# An antibody Fv against a DUF3168 protein

An aspartate in a target loop, met by a histidine and by arginines from both antibody chains, is the most distinctive residue of this site. The target is a DUF3168 domain-containing protein from Nitrobacteraceae, possibly just one domain of it. All structures and binding changes here are computed, and none is confirmed by measurement.

Target: MTIVDPSALLQARVVNLLKQAGTVAGDRIFSPVPSNPKFPYVSVGNIQIISEKVECLEGAEIFLTLDGWSRENSKLEIHQLGAQITAALDDADLSDGQVTVNSCLLESTVYLDDPDGKTRHAVLTFHILTD

Starting Fv: VH: EVQLVQSGAEVKKPGASVKVSCKASGYNVLYFSIHWVRQAPGQGLEWMGRISPSTGKANYAQKFQGRVTMTRDTSISTAYMELSRLRSDDTAVYYCARSGFDYWGQGTLVTVSS VL: QSVLTQPPSVSEAPRQRVTISCSGSSSNIGSTGVHWYQQLPGKAPKLLIYYDAFRPAGVSDRFSGSKSGTSASLAISGLQSEDEADYYCAARISNSVARVFGGGTKLTVL

Backbone model:
């Protein structure tokens, strides 16, 4: 079986699932991010695909990064957004008829302030295993 | 409105099998795994396994491996849990819940008695 | 034997504050966070706290959660008689879809 690049399919499913989940970002789930986006918002970022075909098994190991963005004085909103993204995607069913996703699990979350001192940033990495 | 509605209570004899259904509505069922959790009388919650509705693949707790089968029928948005070779200590309320555990079914009492 | 350890019961007077502890390991609470459920008699569990400290919509701010390392705590302030219930902590196991639950804590409001 040939390894299929699932990037576009996964991005579309992640965007739809996050909109359905109803985070504080609402429908502001972007790939790519428009000019001057309203806060809070989520960007669906880098997808790193690692093929496993060399080991006599078909499938891919995928690292998906999502970025949450907030401009509240308090860190409550960015932490709430991070928790909401995690609740929507950790153990989510991202499979469709073309791609089988065996698991989608949170690997890491990092909360940062941007150099401007005003923008709060959450970086979430999910570990995804596909057939 | 998100709902998980389970089949009704069942009484079974030891050695029989039971199949509990969980019908989901109010959300896109293909985005959420369905988990099964049971609770024996006076006892705590015990995770049994989960199923992906889109692939039909399941993961089972080791304790139930070999006795439990989780399936689904996506055309009617329904997940199933079947437990075989029932024993009296399988008497419990069986719950389904979607991933995130924000919505649970109402529970299905299965009583195993001779 | 529960993977997550909770006291079997706690009690406190009305309008007071109570905490319920939950102890796990680096392979569960320590890496994937902790969730809390309220179970009223004869009812399904209800999510109170997810990912350590966050409340879903409709859950009173009298309920709060915290985590430090592999230990977690649910606090209930302004205790009311309707808070009498069983309370469970739960966590996902690292690198798995499996869940573990605490043994439950029965809260009595005296």
């Amino acid at each position: 079986m040939t390894i299929v690049d699932p990037s576009a399919l996964l991005q579309a499913r992640v965007v739809n699932l996050l909109k359905q989940a109803g985070t504080v970002a609402g429908d502001r789930i972007f790939s790519p991010v428009p000019s001057n986006p309203k806060f809070p918002y989520v960007s669906v970022g880098n997808i790193q695909i690692i093929s496993e075909k060399v080991e006599c098994l078909e499938g891919a190991e995928i690292f998906l990064t999502l970025d949450g963005w907030s401009r509240e004085n308090s860190k409550l909103e960015i932490h709430q957004l991070g928790a909401q993204i995690t609740a929507a995607l950790d153990d989510a069913d991202l499979s469709d008829g073309q791609v089988t996703v065996n698991s989608c699990l949170l690997e890491s979350t990092v909360y940062l302030d941007d150099p401007d001192g005003k923008t709060r940033h959450a970086v979430l990495t999910f570990h995804i295993l596909t057939d | 409105e998100v709902q998980l509605v389970q089949s009704g209570a069942e009484v079974k004899k030891p050695g029989a099998s039971v199949k509990v259904s969980c019908k989901a509505s109010g959300y896109n069922v293909l985005y959420f795994s369905i988990h099964w959790v049971r609770q024996a009388p006076g006892q705590g919650l015990e995770w049994m396994g989960r199923i992906s509705p889109s692939t039909g693949k399941a993961n089972y707790a080791q304790k139930f491996q070999g006795r439990v089968t989780m399936t689904r029928d996506t055309s009617i948005s329904t997940a199933y849990m079947e437990l075989s070779r029932l024993r009296s200590d399988d008497t419990a309320v069986y719950y389904c819940a979607r991933s995130g555990f924000d919505y649970w079914g109402q529970g299905t009492l299965v009583t195993v008695s001779s | 034997q529960s993977v997550l350890t909770q006291p079997p019961s706690v009690s406190e007077a009305p309008r007071q504050r109570v905490t319920i502890s939950c102890s796990g390991s680096s392979s569960n609470i320590g890496s994937t966070g902790v969730h809390w459920y309220q179970q009223l008699p004869g009812k399904a569990p209800k999510l109170l706290i997810y990912y350590d400290a966050f409340r879903p919509a409709g859950v009173s701010d009298r309920f709060s959660g915290s985590k430090s390392g592999t230990s977690a705590s649910l606090a209930i302030s302004g205790l009311q008689s309707e808070d009498e219930a069983d309370y469970y902590c739960a966590a996902r196991i690292s690198n798995s879809v499996a869940r573990v639950f605490g043994g439950g804590t029965k809260l009595t409001v005296l």

Numbering is sequential along each chain. Residues marked heavy or light, and all swaps, belong to the antibody. Each mutant is built on and compared with the baseline, the best design so far.

## The light chain against helix and strand

Light Y50L replaces a framework tyrosine that rests on A83 and A87 of a target helix. The modelled interaction gets weaker. Leucine keeps only A87, probably lacking the ring's reach across these small side chains.

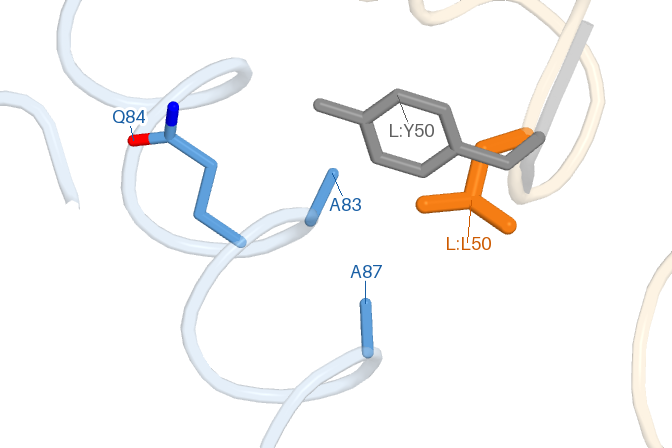
Light Y50L near target A83, Q84 and A87, with the old side chain gray, the new one orange and the target blue. Only one of the repeated predictions is pictured each time, with dashes for its possible hydrogen bonds; some don't hold up in repeat predictions, and the text doesn't count them.

Light Y50I puts isoleucine in place of the same ring over target A83 and A87. Predicted affinity falls. The new side chain cannot be placed reliably, but both swaps suggest that a shorter aliphatic residue covers this patch poorly.

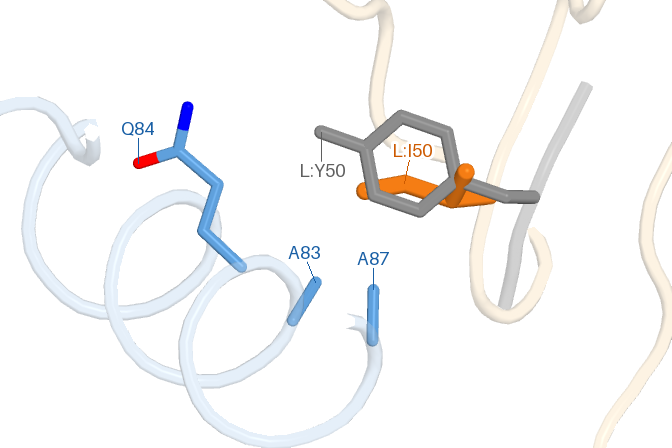
Light Y50I near target A83, Q84 and A87.

Light R92I, in CDR-L3, removes an arginine that forms a salt bridge with target D90 and lies against target L105. It comes out far behind in the prediction. The isoleucine's position is uncertain, though the lost charge pair is a plausible cause.

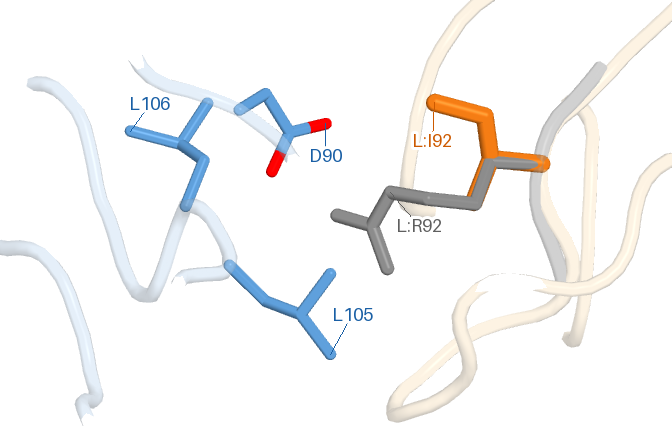
Light R92I near target D90, L105 and L106.

Light S96N changes a serine that only grazes target L105. Predicted binding is essentially unchanged. Asparagine is just as peripheral, and the baseline is still the starting Fv.

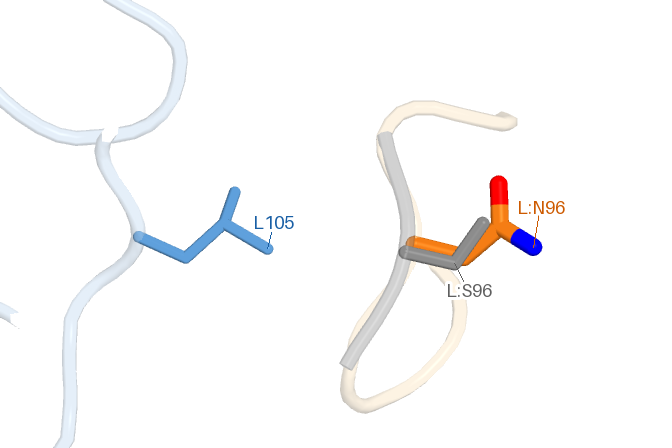
Light S96N near target L105.

## CDR-H2 and CDR-L2

Heavy S52V removes a hydroxyl that hydrogen-bonds to target D93. The predicted effect is neutral, and the serine stays. Valine sits against D93, while heavy S33 gains a hydrogen bond to the target D91 backbone, perhaps offsetting the loss.

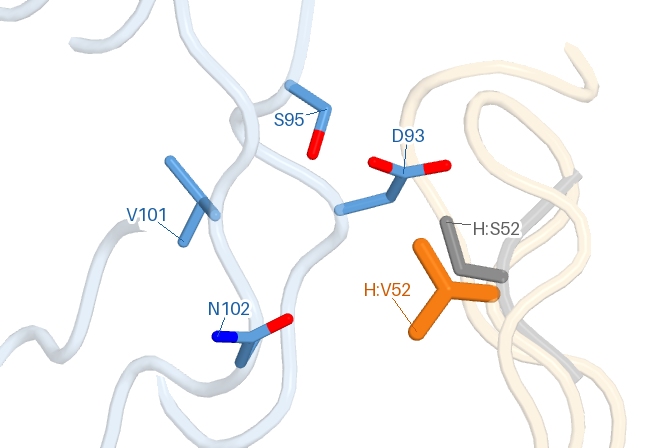
Heavy S52V near target D93, S95, V101 and N102.

Light Y51M replaces a tyrosine that touches target T86 and A87 and hydrogen-bonds to target D90. Predicted affinity rises, and the mutant becomes the baseline. Methionine gives up D90 and A87 and settles against A83 and T86. Its flexible, nonpolar side chain may fit the helix well enough to outweigh the lost bond.

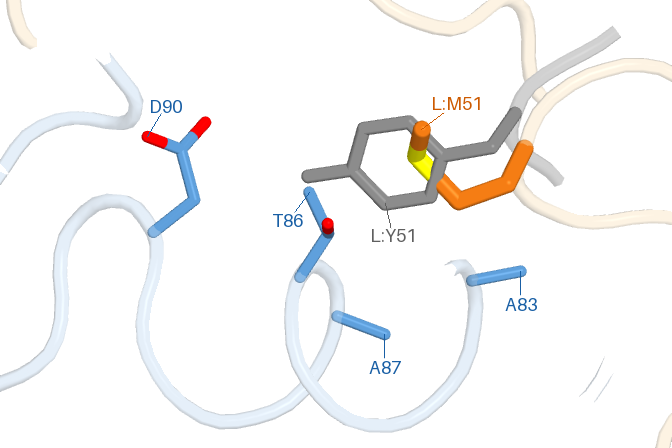
Light Y51M near target A83, T86, A87 and D90.

Heavy S52W trades the serine bonded to target D93 for a bulky ring. The mutant comes out level in the prediction and is not kept. Tryptophan spreads over target A92, D93, N102 and S103, and heavy N28 gains a hydrogen bond with target Q20 involving the backbone. As with valine, new contacts may simply balance the missing hydroxyl.

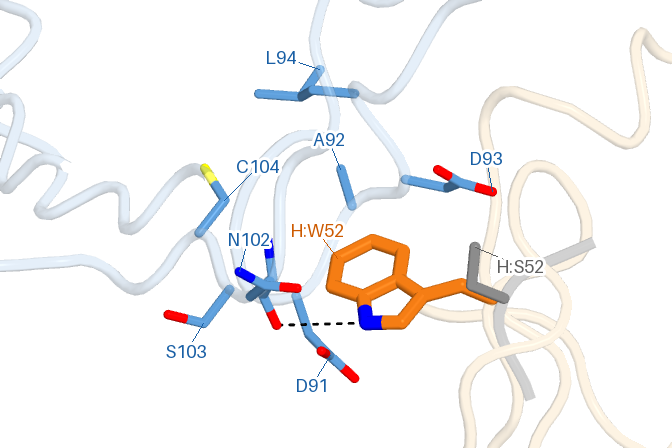
Heavy S52W near target D91 to L94 and N102 to C104.

Heavy T55S trims a methyl group from a residue that brushes target S95 and T100. The modelled interaction gets stronger, and the swap joins the baseline. Serine is equally marginal, but heavy R50 now hydrogen-bonds to the target N102 backbone. The benefit may be indirect, through a small adjustment of CDR-H2.

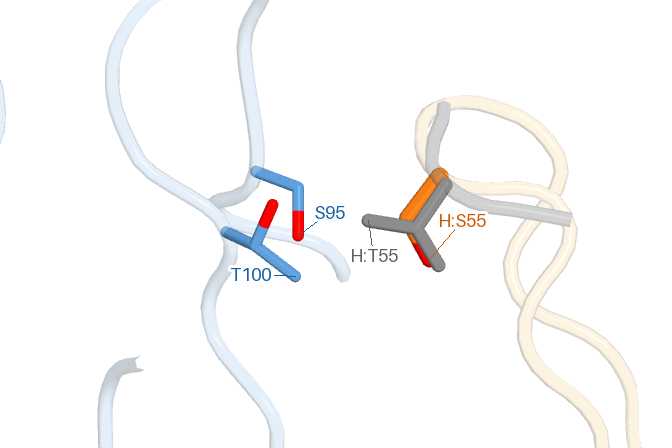
Heavy T55S near target S95 and T100.

Light F54L replaces a ring lying across target H79, Q80 and A83. Predicted binding is sharply reduced. Leucine reaches only A83, and light Y50 loses its own contact with that alanine. The phenylalanine probably both covers the helix and supports the neighboring packing.

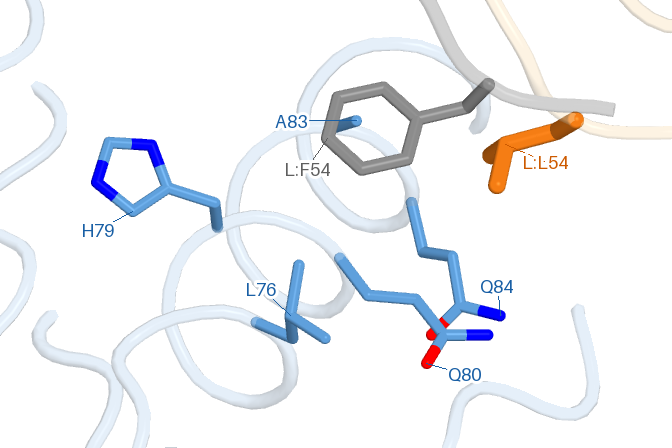
Light F54L near target L76, H79, Q80, A83 and Q84.

## Arginines facing target D90 and D91

Light R92F substitutes a ring for the arginine that pairs with target D90 and leans on both D90 and L105. The predicted effect is strongly negative. Like isoleucine, phenylalanine has no reliable modelled position. Neither hydrophobic residue stands in for arginine, which suggests that the charge matters.

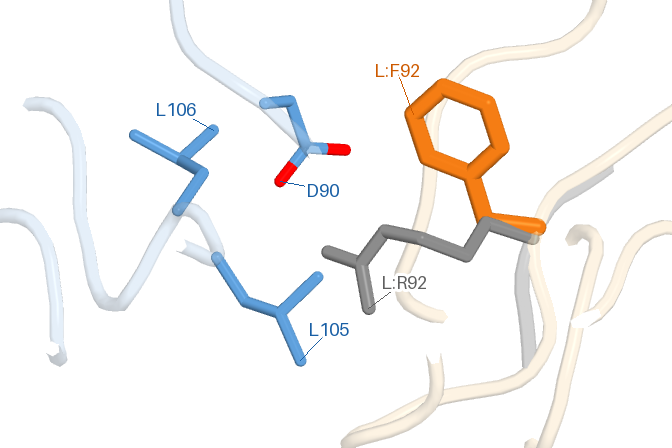
Light R92F near target D90, L105 and L106.

Light R99L removes a salt bridge to target D91. Predicted affinity holds about steady, and the baseline stands. Leucine makes no lasting target contact, but heavy H35 and R50 may be partners enough for D91.

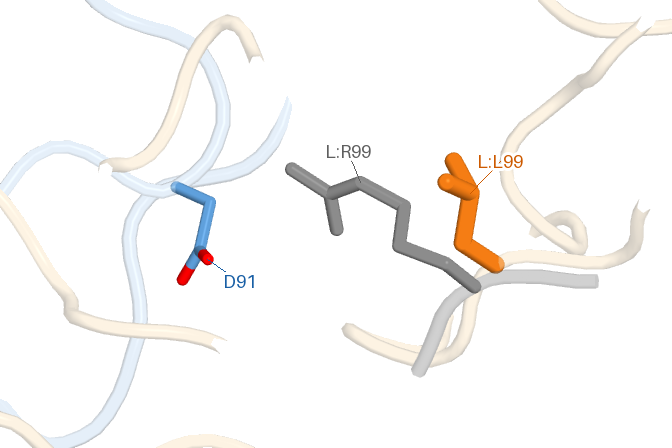
Light R99L near target D91.

Heavy R50F takes away the other salt bridge to target D91, along with the hydrogen bond to the target N102 backbone. Predicted binding is about unchanged, so the arginine stays. Phenylalanine does not consistently touch the target, while light Y50 picks up target Q84. The D91 arginines may cover for each other, though no mutant removes both.

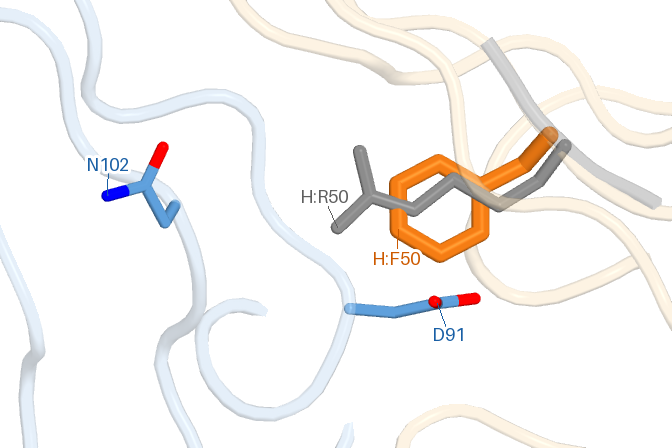
Heavy R50F near target D91 and N102.

## The rim and the D91 loop

Light N95R lengthens a CDR-L3 residue that hardly reaches target L105. It comes out ahead in the prediction and is carried forward. Arginine forms a salt bridge with target E107 and touches target H127, and light R92 gains a hydrogen bond to the target L106 backbone. The likely advantage is a positive side chain long enough to reach a previously unused acid.

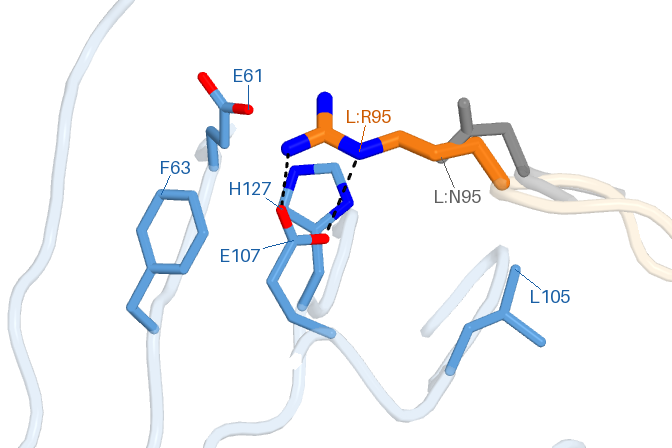
Light N95R near target E61, F63, L105, E107 and H127.

Heavy N28Q extends a CDR-H1 amide that skims target Q20. The predicted effect is neutral, and the swap is dropped. Glutamine rests more fully on Q20, and heavy Y31 gains a hydrogen bond to target N16. Such rim contacts may be too exposed to add much.

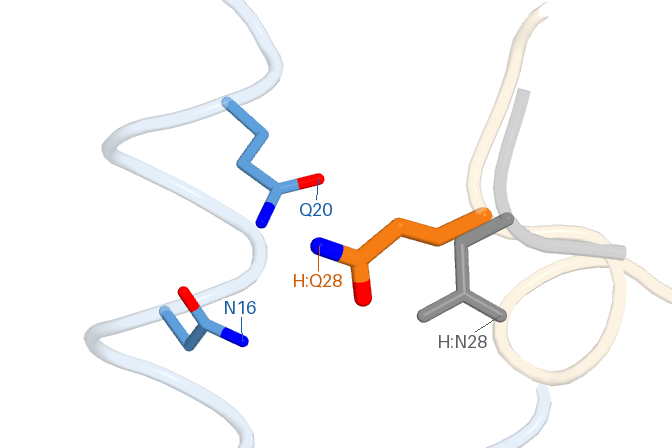
Heavy N28Q near target N16 and Q20.

Heavy S99M, in CDR-H3, enlarges a serine that touches target D91. The modelled interaction stays about as strong, and the baseline is kept. Methionine also reaches target A92, but offers the aspartate no good polar partner, which may limit the gain.

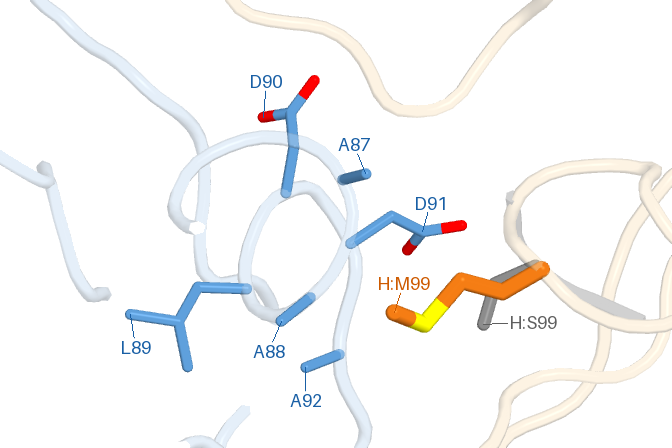
Heavy S99M near target A87 to A92.

Heavy S33H replaces a CDR-H1 serine that hydrogen-bonds to the target D91 backbone. Predicted binding is improved, and the swap is kept. Histidine retains that bond, adds one to the D91 side chain and rests on target D93. This closer polar fit probably outweighs the loss of light R92's packing against target D90 and light R95's against target H127.

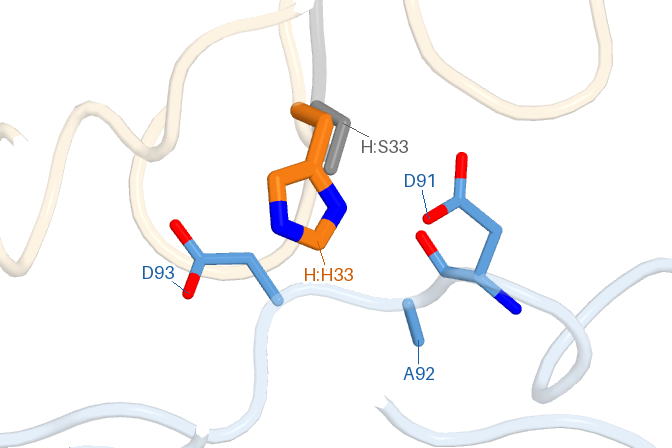
Heavy S33H near target D91, A92 and D93.

## The whole interface

The best design carries heavy S33H and T55S with light Y51M and N95R. It comes out far ahead of the starting Fv in the prediction, and its interface is modelled with confidence.

Final Fv: VH: EVQLVQSGAEVKKPGASVKVSCKASGYNVLYFHIHWVRQAPGQGLEWMGRISPSSGKANYAQKFQGRVTMTRDTSISTAYMELSRLRSDDTAVYYCARSGFDYWGQGTLVTVSS VL: QSVLTQPPSVSEAPRQRVTISCSGSSSNIGSTGVHWYQQLPGKAPKLLIYMDAFRPAGVSDRFSGSKSGTSASLAISGLQSEDEADYYCAARISRSVARVFGGGTKLTVL

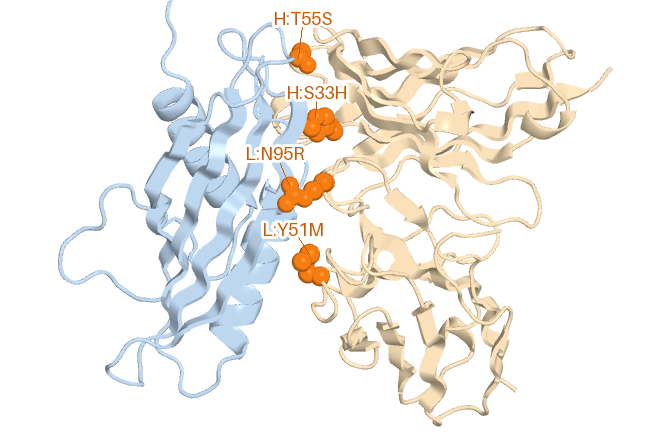
The final complex, with the target pale blue, the Fv pale orange and the changed side chains as orange spheres.

The predictions favor a binder that meets the target's acids with positive or polar side chains. Target D90 calls for arginine at light 92, and E107 rewards one at light 95. Target D91 suits histidine at heavy 33, alongside heavy H35, heavy R50 and light R99, although either of those arginines can go singly at little predicted cost. Heavy 55 does better as serine than threonine. Heavy L30, Y31, S54 and K57 complete the interface around target R13, D93 and D131, but are untested.

Along the target helix from H79 to A87, the predictions favor aromatic rings at light 50 and 54, with methionine at light 51. The swaps to avoid are those that trade these rings for shorter aliphatic side chains or make light 92 hydrophobic. Added bulk at heavy 28, 52 or 99 brings more contact but no clear predicted gain.